The target is the bacterial RNA-binding protein Hfq: MAKGQSLQDPFLNTLRKEHIPVAIYLVNGIKLQGQIESFDQFVILLKNTVSQMVYKHAISTVVPTRPFSILPPSE

The starting binder is a nanobody: QVQLQESGGGLVQPGGSLRLSCAASGFTSDYAILSWVRQAPGEGREWVSYISLAVGETYYADSVKGRFTIARDNVKNTLYLLMDSLKSDDTAVYYCARQLYRYTIRHGNYDEIVWGQGTQVTVSS

Co-folded model of the target and the binder:
């Protein structure tokens, strides 16, 4: 589970590698918070006080809650 | 397109105070991260402070903690940085930034960062 390797989304992988805290909004309106421990094509393993498997089909939006340097400043 | 415009910089003596403003010209998403970032000449960028609108949390770099305060006026769509007890080390160009990075299943990544043009703060006797 945690060893699944998905590079389909460099954005999610950057969040995982840099331990960026995220909010995950579910389609039913629930908000989860934590760090992405791992992910694959179908699921994200979200870590806070516990680890929980969040199915991607239940996710509306994943957003970081701390800035990180993916892009250079605008010219 | 969202545009950011900073103001409030200037020359101040050590121990003085300034208030920086960052006016946004468009709608700011509840998922955005609003930041103040400074850059002294010849130096890298330093994240001074930010607020995550998704969770309502604020952050301050250790170098400014206790002296600077970030605030947001939702009505005016304006981000502030209140700077007290300024030191020469605070001399820099201060930029505001709006980061909206998100992942959606149906549309993949949406990644956007917008920078203001910067406002100069100079602390000199």

Numbering is sequential along each chain, and residues belong to the binder unless marked as Hfq's. CDR3 covers helix residues F11, L12 and K56 of Hfq and the strand around its V62. CDR1 and CDR2 meet Hfq Y25, K31 and Q33 and the target's T65–P67 loop. All structures and binding effects described here are computed estimates, not measurements.

## Variant 1: Y50->F

After Y50->F in CDR2, predicted affinity is about the same. Both rings rest against Hfq R66 and P67, which suggests that the hydroxyl adds little. The starting design remains the baseline.

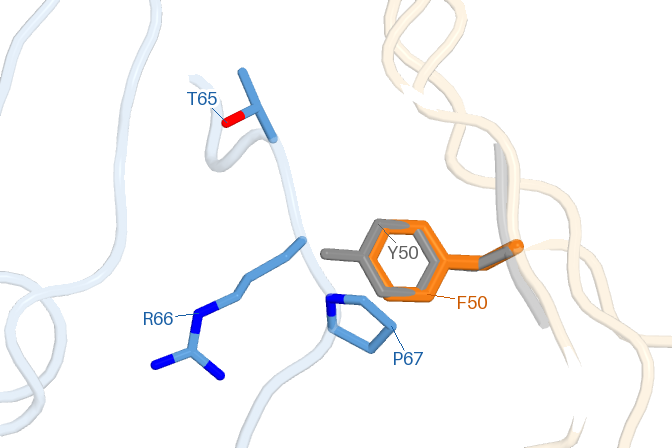
Y50->F beside Hfq T65, R66 and P67, with the old side chain gray, the new one orange and target residues blue. Throughout, dashed lines are the polar contacts of just the one model drawn; the description keeps to bonds found in a majority of the models.

## Variant 2: I33->M

For predicted binding, I33->M in CDR1 is harmful. Isoleucine fits against Hfq T65, R66 and P67, whereas the methionine variant cannot be placed reliably. A compact, branched side chain may suit this loop better than a long, flexible one. I33 stays.

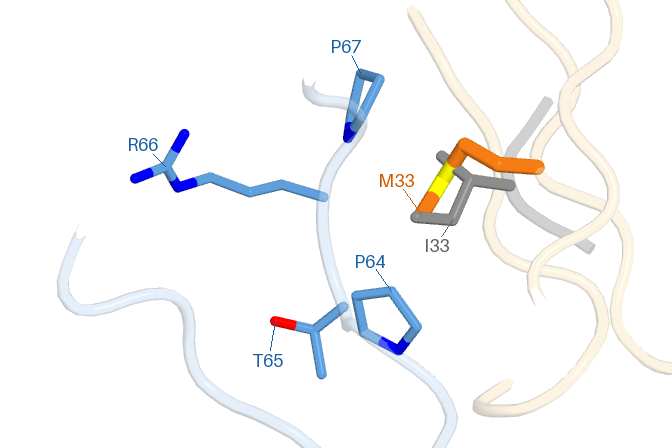
I33->M beside Hfq P64 through P67.

## Variant 3: Y103->W

Swapped into the baseline, Y103->W in CDR3 boosts predicted binding. Tyrosine touches Hfq D9, F11, L12 and V62 and forms a backbone-to-backbone hydrogen bond with the last. Tryptophan keeps all this, hydrogen-bonds to Hfq D9 and reaches Hfq K56 and I59, so the larger indole probably fills this largely nonpolar site better.

Elsewhere, Y31 gains contact with Hfq T61, while I105 loses Hfq I59 and I113 loses Hfq L71. W103 is carried forward.

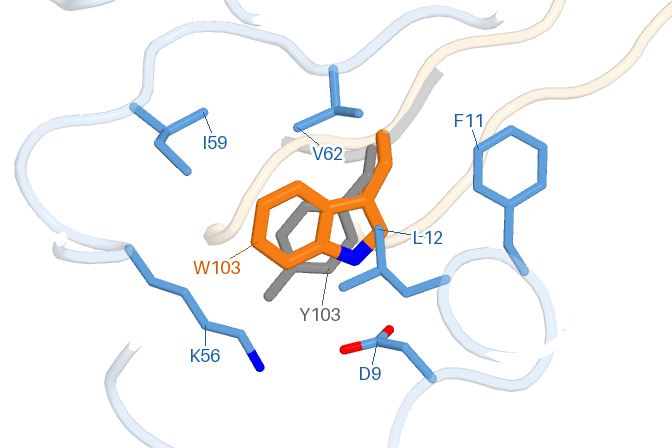
Y103->W among Hfq D9, F11, L12, K56, I59 and V62.

## Variant 4: I33->F and T104->L

I33->F and T104->L are evaluated together, and the prediction is strongly unfavorable. In the baseline, I33 lies against the Hfq T65–P67 loop and T104 only grazes Hfq S60 and T61. The variant yields no dependable pose. Added bulk at either position could be responsible, and neither substitution is kept.

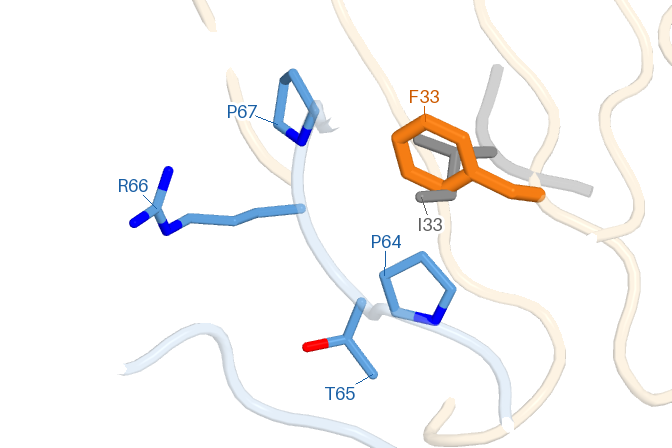
I33->F beside Hfq P64 through P67.

## Variant 5: T104->S

After T104->S in CDR3, computed affinity is essentially unchanged. Threonine brushes Hfq S60 and T61, and serine brushes only the former, so the missing methyl group appears to matter little here. The baseline retains T104.

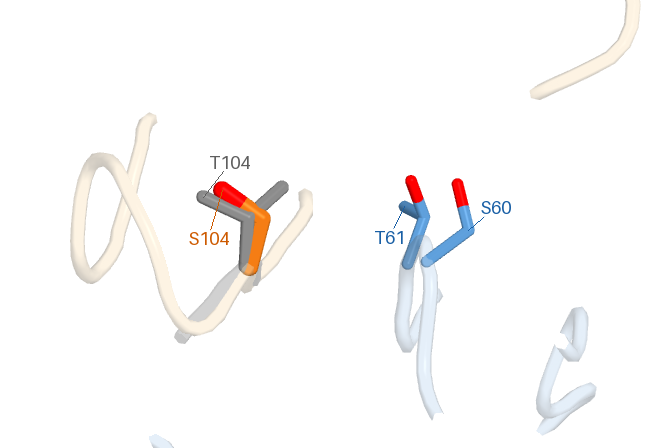
T104->S near Hfq S60 and T61.

## Variant 6: S52->R

For modelled binding, S52->R in CDR2 is very harmful. Serine sits against Hfq T65, but with arginine the arrangement of the complex becomes uncertain. There is probably too little room for such a long, charged side chain. S52 stays.

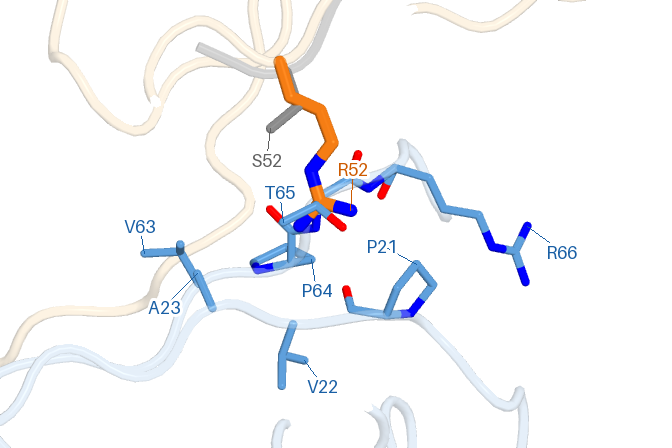
S52->R laid onto the earlier design's pose, with Hfq P21 through A23 and V63 through R66.

## Variant 7: A54->L

Introduced into the baseline, A54->L in CDR2 severely impairs predicted binding. The alanine backbone hydrogen-bonds to Hfq K31, and the leucine variant has no reliable placement to compare. Its branched side chain may fit poorly where the backbone approaches the target. A54 is retained.

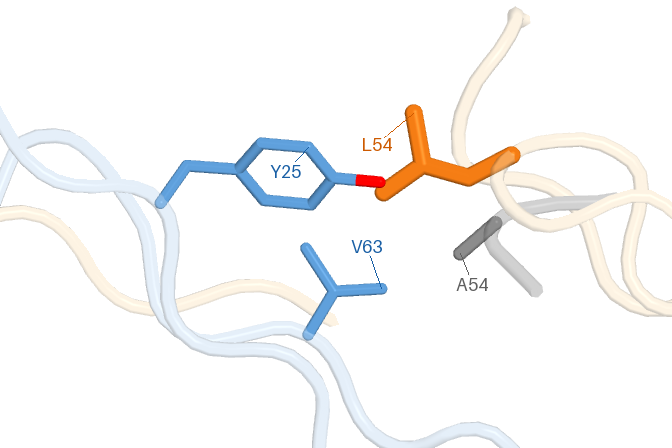
A54->L near Hfq Y25 and V63.

## Variant 8: Y31->N

Y31->N in CDR1 is assessed for binding, and the computed verdict is unfavorable. Tyrosine lies across Hfq Y25, T61 and V63. Asparagine hydrogen-bonds to Hfq Y25 and still touches Hfq V63, but the new bond apparently cannot replace the ring's broad nonpolar contact. Y31 stays.

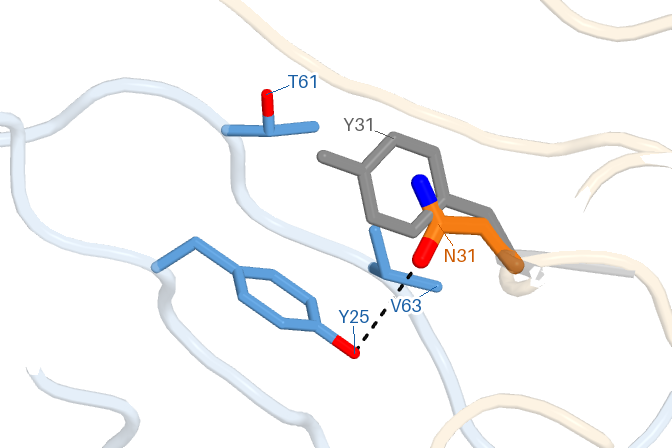
Y31->N beside Hfq Y25, T61 and V63.

## Variant 9: D111->L

After D111->L in CDR3, predicted affinity is higher. Aspartate scarcely reaches Hfq I70, whereas leucine settles against Hfq F11. The A54 backbone also gains a hydrogen bond to Hfq Y25. Removing a charge beside this hydrophobic surface plausibly helps, and L111 joins the baseline.

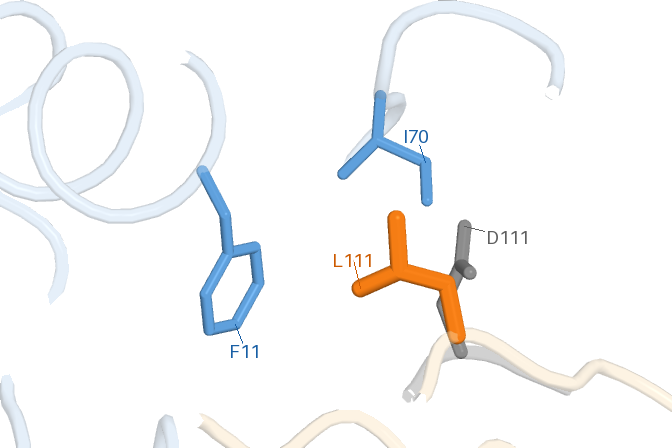
D111->L near Hfq F11 and I70.

## Variant 10: Y50->Q

For predicted binding, Y50->Q is highly damaging. The ring that covers Hfq R66 and P67 is gone, and no trustworthy pose emerges. Since phenylalanine is tolerated, a flat aromatic face seems to be what this loop needs. Y50 is kept.

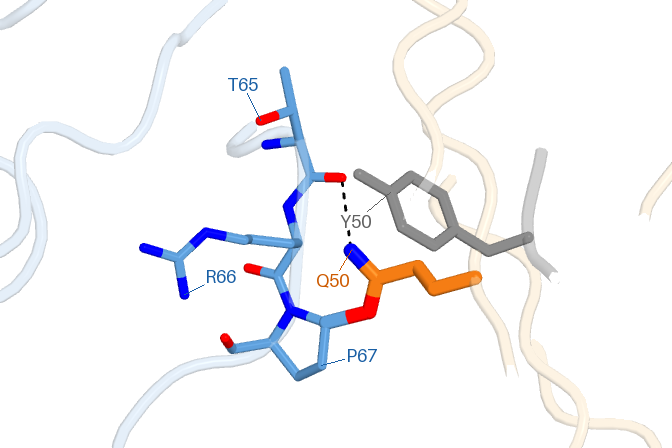
Y50->Q beside Hfq T65, R66 and P67.

## Variant 11: T104->S and Y110->V

Swapped in together, T104->S and Y110->V in CDR3 strengthen modelled binding. In this baseline T104 leans on Hfq T61, and serine instead hydrogen-bonds to the backbone of Hfq S60. Neither residue at position 110 makes a lasting target contact. Q99 gains a hydrogen bond to the Hfq F68 backbone and R102 meets Hfq V63, while I105 leaves Hfq K56.

T104->S alone is neutral on an earlier baseline and Y110->V is not tested separately, so neither can take the credit. Both are carried forward.

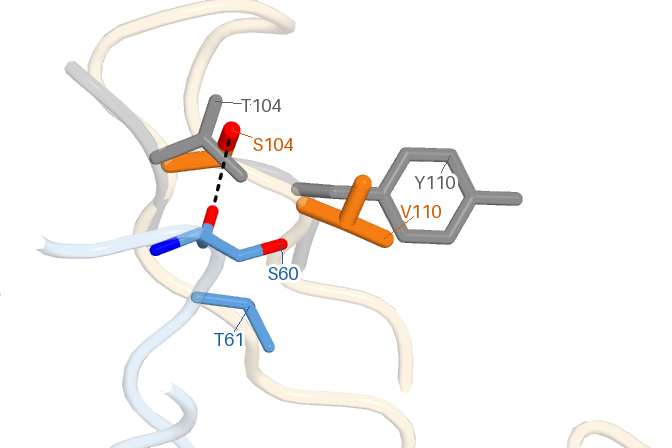
T104->S and Y110->V, with Hfq S60 and T61.

## Variant 12: Y31->I and Y101->V

Y31->I and Y101->V are evaluated as a pair, and the predicted effect is neutral. I31 keeps Hfq Y25 and V63 but loses Hfq T61. In CDR3, V101 keeps Hfq F11, P64 and F68, giving up contact with Hfq I70 and a hydrogen bond to the Hfq F68 backbone. L111 also loses Hfq F11. Smaller hydrophobic residues seem to preserve enough packing, but the baseline keeps both tyrosines.

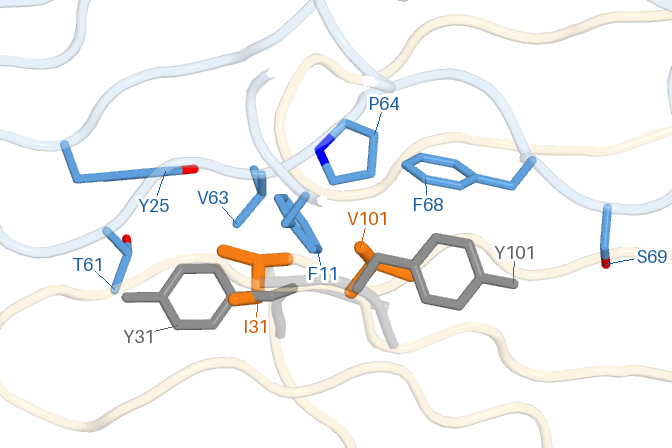
Y31->I and Y101->V, with Hfq residues including F11, Y25, V63, P64 and F68.

## Variant 13: A54->K

After A54->K, expected affinity is about the same. Backbone hydrogen bonds to Hfq Y25 and K31 give way to packing against Hfq Y25. I105 regains Hfq K56, while S52 loses Hfq T65 and V55 loses Hfq Q33. Unbranched, flexible lysine may adapt where leucine cannot, suggesting that shape matters more than size here. A54 stays.

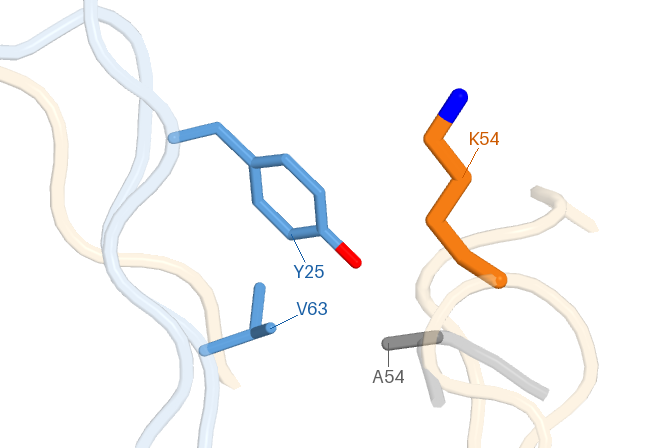
A54->K near Hfq Y25 and V63.

## Variant 14: Y101->G

For computed binding, Y101->G is beneficial. Tyrosine contacts Hfq F11, P64, F68 and I70 and hydrogen-bonds to the Hfq F68 backbone, while glycine merely skims Hfq F11 and V62 through P64. L111 gains Hfq F68, and R102 loses Hfq V63.

These changes, mostly losses, do not explain the improvement. Glycine may let CDR3 relax or make room for its neighbors. G101 enters the baseline.

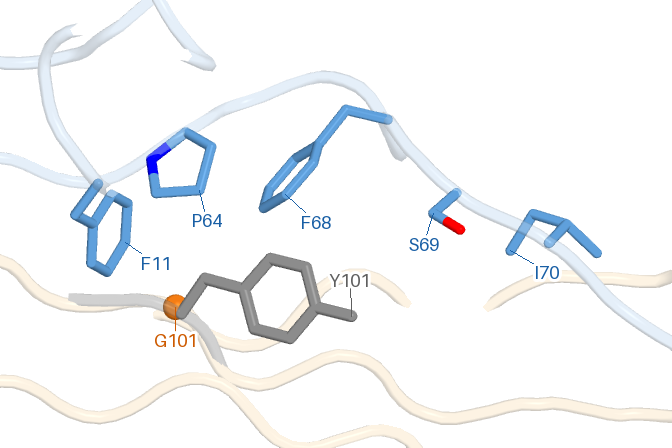
Y101->G among Hfq F11, P64, F68, S69 and I70.

## Variant 15: L111->N

Placed in the baseline, L111->N leaves predicted binding much as it is. Leucine rests on Hfq F11 and F68, whereas asparagine touches Hfq L71 and hydrogen-bonds to its backbone. The two uncharged residues seem to find comparably useful contacts, consistent with charge being aspartate's drawback. L111 is retained.

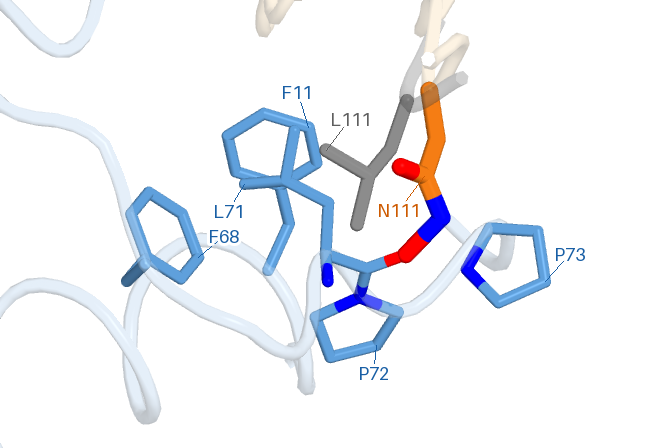
L111->N near Hfq F11, F68 and L71 through P73.

## Variant 16: S104->Y

S104->Y is assessed for binding, and the prediction is strongly unfavorable. Tyrosine presses against Hfq T61 but lacks serine's hydrogen bond to the Hfq S60 backbone. R102 loses Hfq T61, and R106 loses its hydrogen bond to the Hfq H57 backbone. The ring probably displaces neighboring CDR3 residues, at a cost that outweighs a new W103 backbone bond to Hfq T61 and N109 contact with Hfq F11. S104 stays.

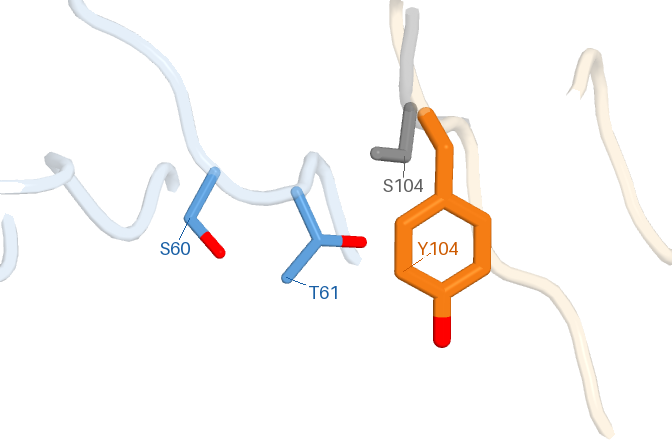
S104->Y beside Hfq S60 and T61.

## Variant 17: S52->N

After S52->N, predicted affinity is far lower. Asparagine keeps serine's contact with Hfq T65 and adds a hydrogen bond to its backbone, while W103 gains packing against Hfq D9. The contacts do not account for the drop, although the similar result with arginine suggests limited space. S52 is kept.

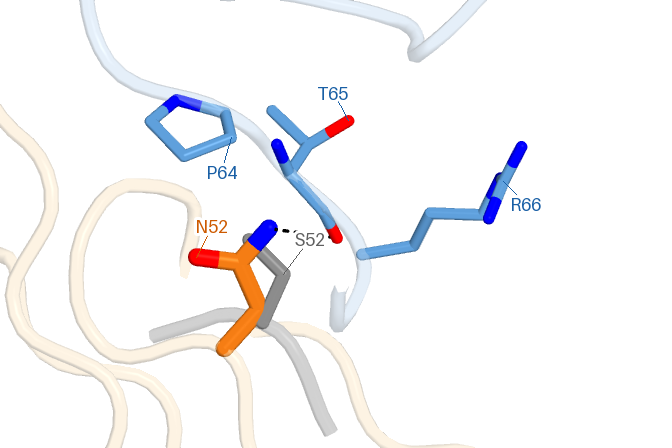
S52->N beside Hfq P64, T65 and R66.

## Final design

The best design carries Y101->G, Y103->W, T104->S, Y110->V and D111->L. Its interface is modelled with confidence, and its predicted binding is far better than that of the starting nanobody.

Final sequence: QVQLQESGGGLVQPGGSLRLSCAASGFTSDYAILSWVRQAPGEGREWVSYISLAVGETYYADSVKGRFTIARDNVKNTLYLLMDSLKSDDTAVYYCARQLGRWSIRHGNVLEIVWGQGTQVTVSS

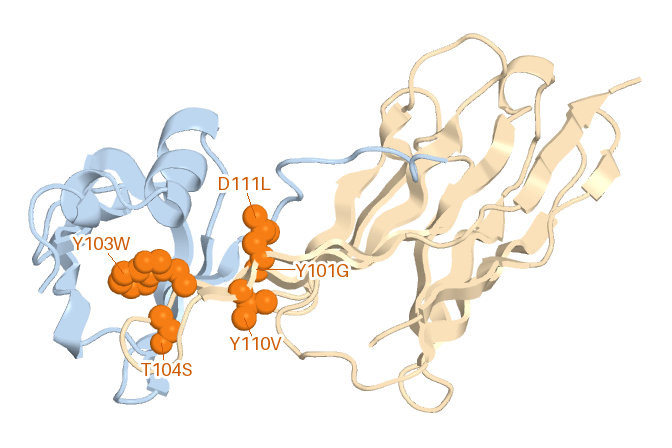
The final complex, with Hfq pale blue, the binder pale orange and side chains that differ from the start as orange spheres.

## What Hfq wants from a binder

In CDR3, the predictions favor tryptophan at 103, which spans Hfq F11, L12, I59 and V62 and hydrogen-bonds to Hfq D9. Nearby, they favor small residues: glycine at 101 and serine or threonine at 104. Position 111 does better uncharged, with leucine and asparagine comparable. Valine at 110 is supported only in combination with S104.

Against the Hfq T65–P67 loop, the predictions favor isoleucine at 33, an aromatic ring at 50 and serine at 52. Position 31 appears to need a hydrophobic surface facing Hfq Y25 and V63, and position 54 accepts alanine or lysine.

The predictions argue against methionine at 33, leucine at 54, tyrosine at 104, larger residues at 52, and polar amides in place of the rings at 31 and 50. At this site, an added hydrogen bond is not enough to ensure better predicted binding.